# Side-chain swaps in a nanobody designed against thiamine diphosphokinase

The target was thiamine diphosphokinase from *Bacteroides heparinolyticus*.

Target sequence: METNDGGGGQMTVKNIHNKAEAVVLANGEYPAHPLPSEVLAKAPYVVCCDGAADEYIRRGNIPDAIIGDGDSLSKENMLRYGHLLHRINDQETNDQTKAVNFLLAQGKQRIAILGATGKREDHTLG

Starting nanobody (VHH), numbered sequentially: QVQLQESGGGLVQAGGSLRLSCAASGSTSGVINYDWDRQAPGKQRELVATINSDGSTNYADSVKGRFTISRDNAKNTVYLQMNSLKPEDTAVYYCNAGKRISIHVFRHYWGQGTQVTVSS

All structures and binding outcomes were predicted, and none was tested experimentally.

## 1. V31I/N52R

Predicted affinity increased with the nanobody swaps V31I/N52R, and this variant became the working design. In CDR2, N52 had rested against target H83 and hydrogen-bonded to it. The longer arginine kept these interactions and added hydrogen bonds to the target backbone at L79 and R80. CDR1 position 31 made no stable contact with either side chain. R52 was thus the likelier contributor, although the swaps were not separated and other contacts also changed.

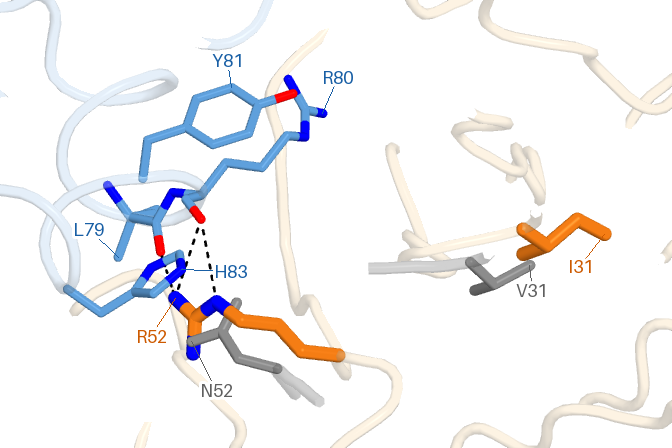
V31I/N52R with target L79, R80, Y81 and H83, showing old side chains in gray, new ones in orange and target residues in blue. Each close-up shows one of several predicted models, with close polar atoms joined by dashes; the description keeps to bonds found in a majority of the models.

## 2. G98I

The calculation strongly favored G98I, which was carried forward. This CDR3 glycine had made no lasting contact, whereas isoleucine lightly brushed target I62, R80 and Y81. Nanobody D35 also settled against R80, and framework D37 formed a salt bridge with it. The added hydrophobic bulk may have filled a gap and helped position the target arginine.

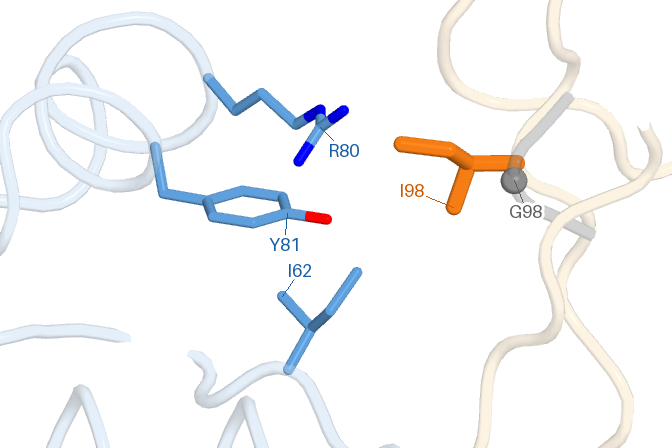
G98I with target I62, R80 and Y81.

## 3. H104F

H104F sharply decreased predicted affinity. The CDR3 histidine had lain against target Y45 and V46, hydrogen-bonded to D64 and the A43 backbone, and paired its own backbone with that of I62. The variant could not be placed reliably, so its contacts were unknown. Phenylalanine lacks the polar ring nitrogens of histidine, which plausibly mattered here.

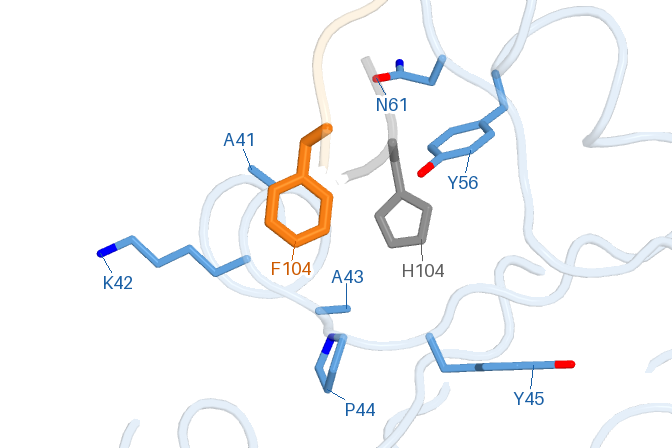
H104F laid onto the earlier design's pose, with target residues including A43, P44 and Y45.

## 4. R52Y/F106A

The paired swaps R52Y/F106A were strongly disfavored. Y52 leaned against target R80 and H83 and bonded to the L79 backbone, but lacked the arginine's hydrogen bonds to H83 and the R80 backbone. In CDR3, A106 preserved the main-chain bond to target G60 and the contact with I62. Nanobody D35 and D37 lost interactions with R80, while new contacts formed elsewhere. The penalty could not be divided between the swaps.

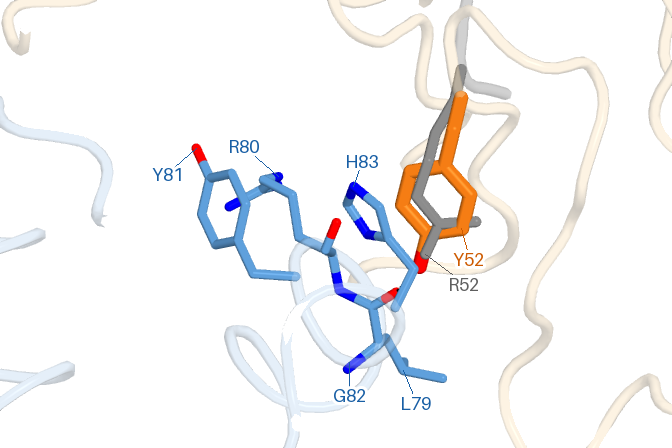
R52Y with target L79, R80, Y81, G82 and H83.

## 5. I103P

With I103P, predicted affinity was essentially unchanged, and the working design kept isoleucine. Proline gave up this CDR3 position's contact with target P44, and neighboring H104 lost its interactions with target A43 and Y45. The salt bridge from nanobody D37 to target R80 also disappeared, suggesting that these contacts contributed little overall.

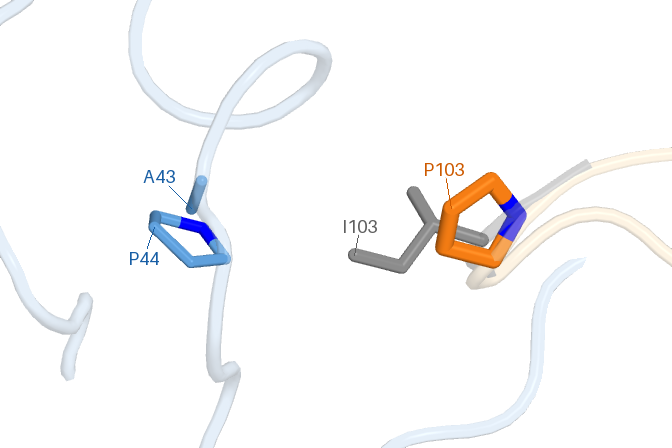
I103P beside target A43 and P44.

## 6. D35Y

A large decrease in predicted affinity followed D35Y in CDR1. The aspartate had formed a salt bridge with target R80. Tyrosine still touched R80 and bonded to its backbone, but offered no complementary charge. The nanobody also shifted, separating its R52 from target H83 and breaking the bond from its N58 to target L79. Both lost charge and added bulk may have contributed.

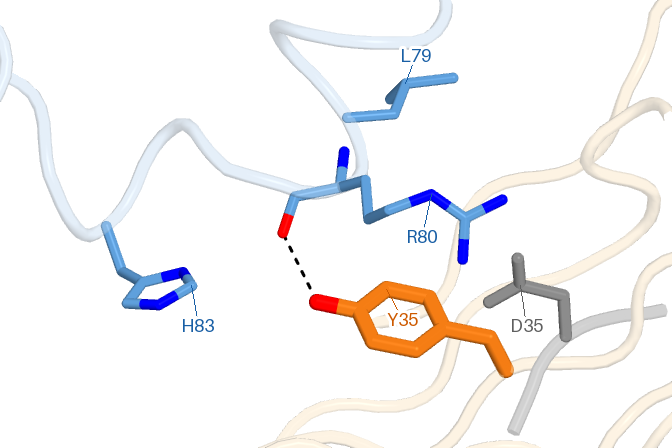
D35Y with target L79, R80 and H83.

## 7. R52S

R52S was heavily disfavored by the calculation. Arginine had engaged target H83 and the R80 backbone, whereas serine made no persistent contact, probably because it was too short to span the gap. Nanobody D37 also lost its salt bridge to R80.

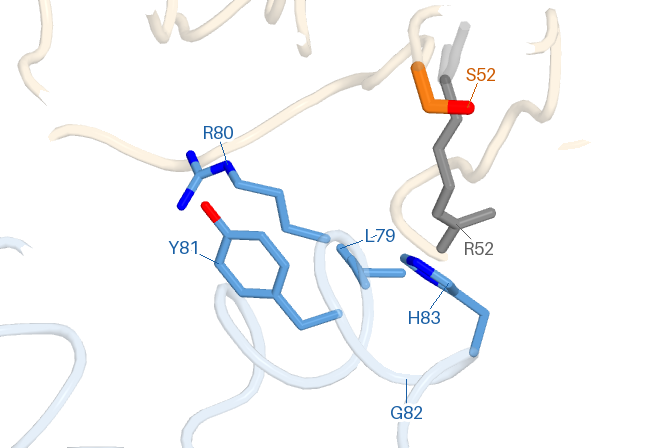
R52S beside the target segment from L79 to H83.

## 8. D35S

Predicted affinity fell steeply with D35S. Serine hydrogen-bonded to target R80 but reproduced neither the aspartate's salt bridge nor its packing. Because small and large neutral residues were both disfavored here, the negative charge appeared to be the important feature.

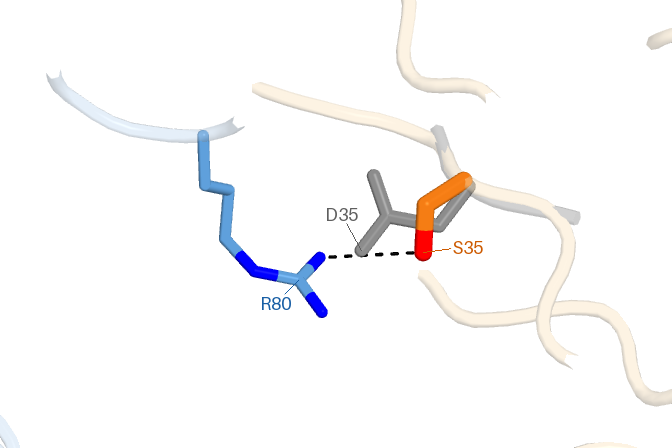
D35S with target R80.

## 9. I98T/H108Q

The CDR3 swaps I98T/H108Q decreased predicted affinity. The smaller, more polar threonine still grazed target I62 but no longer reached R80 or Y81, and nanobody R52 lost its hydrogen bond to target H83. Position 108 made only marginal contact with R80 as either residue. The contacts pointed toward position 98, though neither swap was tested alone.

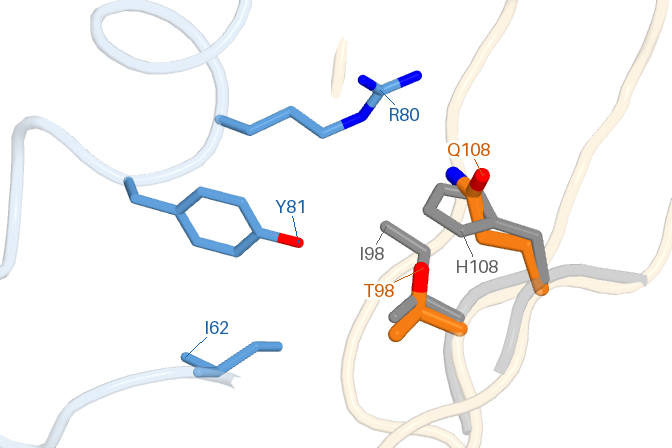
I98T/H108Q with target I62, R80 and Y81.

## 10. Y59N

Y59N was neither favored nor disfavored, and it was not retained. Both side chains at this CDR2 position only skimmed target L79, consistent with a peripheral site where the aromatic ring added little.

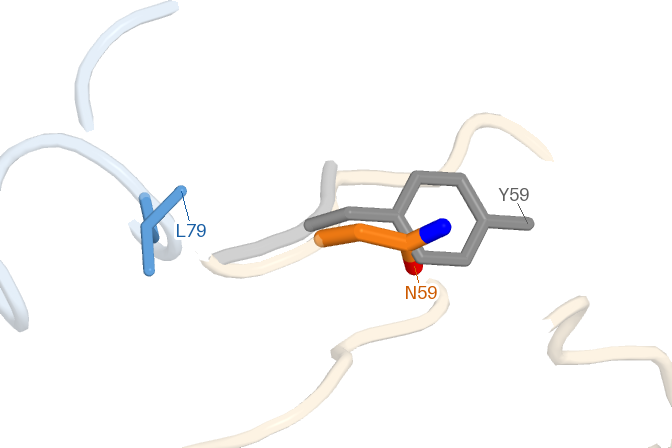
Y59N beside target L79.

## 11. T50R

The calculation strongly disfavored T50R in CDR2. Threonine had made glancing contact with target L79 and R80, and no reliable binding arrangement emerged for the variant. A long, positive side chain could have crowded the interface or repelled R80, but neither explanation could be confirmed.

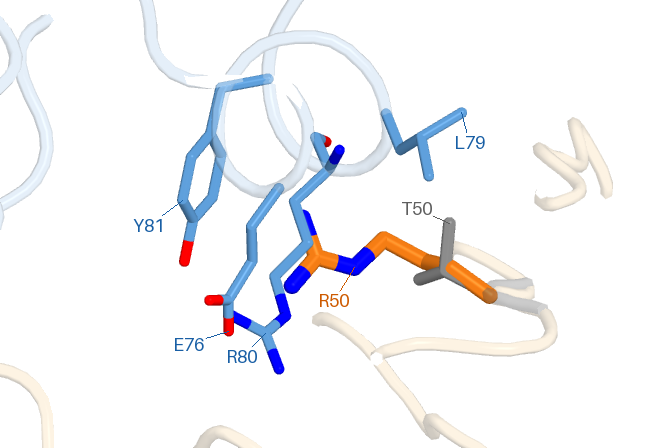
T50R laid onto the earlier design's pose, with target E76, L79, R80 and Y81.

## 12. R52Y/Y59S

R52Y/Y59S greatly decreased predicted affinity. Y52 stayed against target H83 but made none of the arginine's hydrogen bonds, and nanobody D37 lost its salt bridge to target R80. S59 retained the faint contact with target L79. Given the earlier tolerance of Y59N, position 52 was the more probable cause.

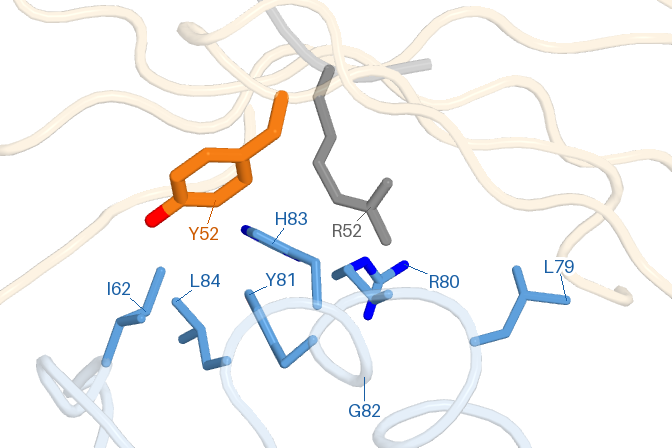
R52Y with target I62 and the segment from L79 to L84.

## 13. F106V

F106V increased predicted affinity and was incorporated into the working design. Like phenylalanine, valine lay against target I62 and formed a main-chain hydrogen bond with G60, so the contacts did not explain the gain. Its compact, β-branched side chain may have suited the local CDR3 conformation.

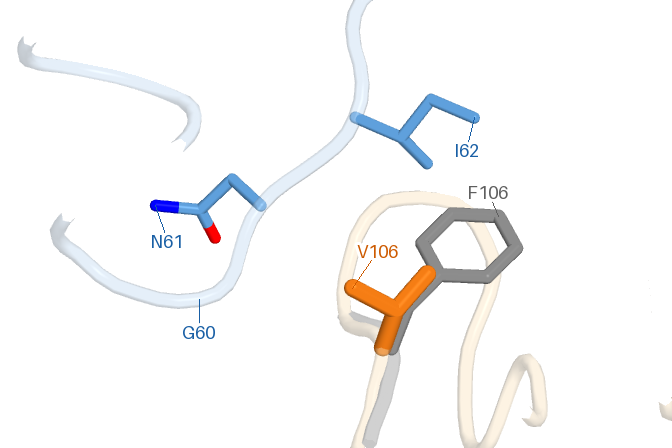
F106V with target G60, N61 and I62.

## 14. N58W

Predicted affinity dropped sharply with N58W in CDR2. Tryptophan maintained contact with target L79 but lost the asparagine's hydrogen bond to that residue's backbone. Nanobody I98 also ceased to rest against target R80. The large ring appeared to be a poor substitute for a small, well-placed polar group.

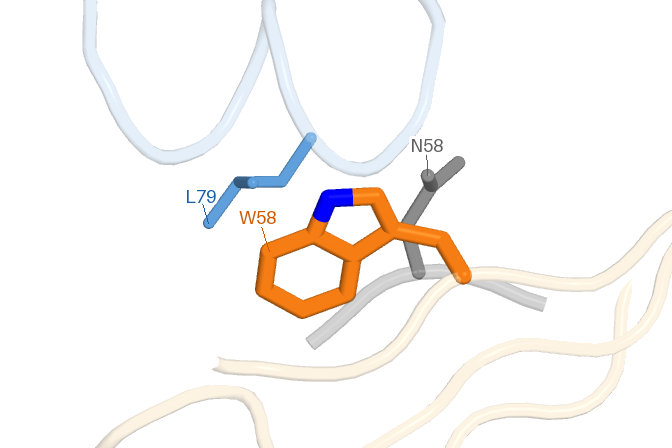
N58W beside target L79.

## 15. R52Y

On its own, R52Y was disfavored. Tyrosine reproduced the arginine's packing and hydrogen bond with target H83, and added contact with R80 and bonds to the L79 and R80 backbone. These richer contacts did not account for the decrease, a reminder that additional interactions need not raise predicted affinity.

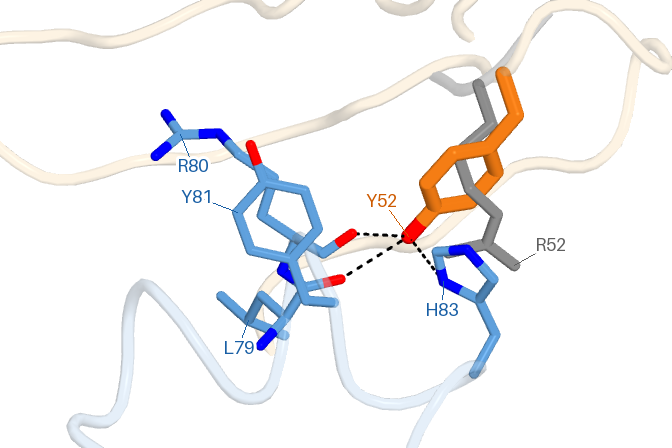
R52Y with target L79, R80, Y81 and H83.

## 16. N58T

N58T left predicted affinity about the same and was not adopted. Threonine, also small and polar, preserved both the contact with target L79 and the hydrogen bond to its backbone, which probably explained the tolerance. Nanobody R52 gained bonds to the target backbone at L79 and R80 without evident benefit.

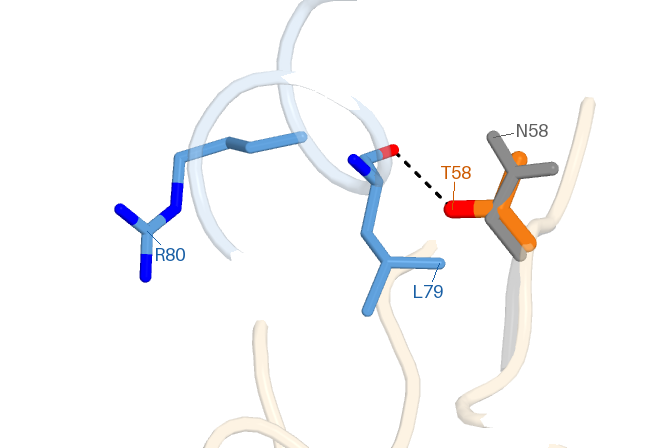
N58T with target L79 and R80.

## Final design and interface preferences

The best design carried V31I/N52R/G98I/F106V. Its interface was confidently modelled, and its predicted affinity was far above that of the starting nanobody.

Final sequence: QVQLQESGGGLVQAGGSLRLSCAASGSTSGIINYDWDRQAPGKQRELVATIRSDGSTNYADSVKGRFTISRDNAKNTVYLQMNSLKPEDTAVYYCNAIKRISIHVVRHYWGQGTQVTVSS

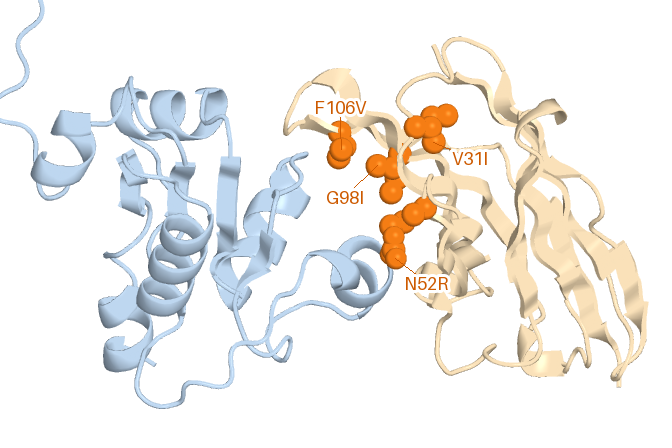
The final complex, with the target in pale blue, the nanobody in pale orange and side chains that differ from the start as orange spheres.

Along the target's helical surface from E76 to H83, the predictions favored a negative charge at nanobody position 35 to pair with R80, and a hydrophobic isoleucine at 98 to lie against it. They also favored arginine at 52 to reach H83, and a small polar residue at 58 to bond with the L79 backbone. Framework R45 paired with target E76, and framework L47 covered E76, L79 and R80, but neither was varied.

On the target patch comprising A43 to V46, G60, I62 and D64, the predictions favored histidine at nanobody position 104 and valine at 106, each over phenylalanine. Positions 59 and 103 tolerated the single swaps tried. The changes to avoid, according to the calculation, were neutralizing D35, replacing R52 with serine or tyrosine, removing the polar ring at 104, and introducing arginine at 50 or tryptophan at 58.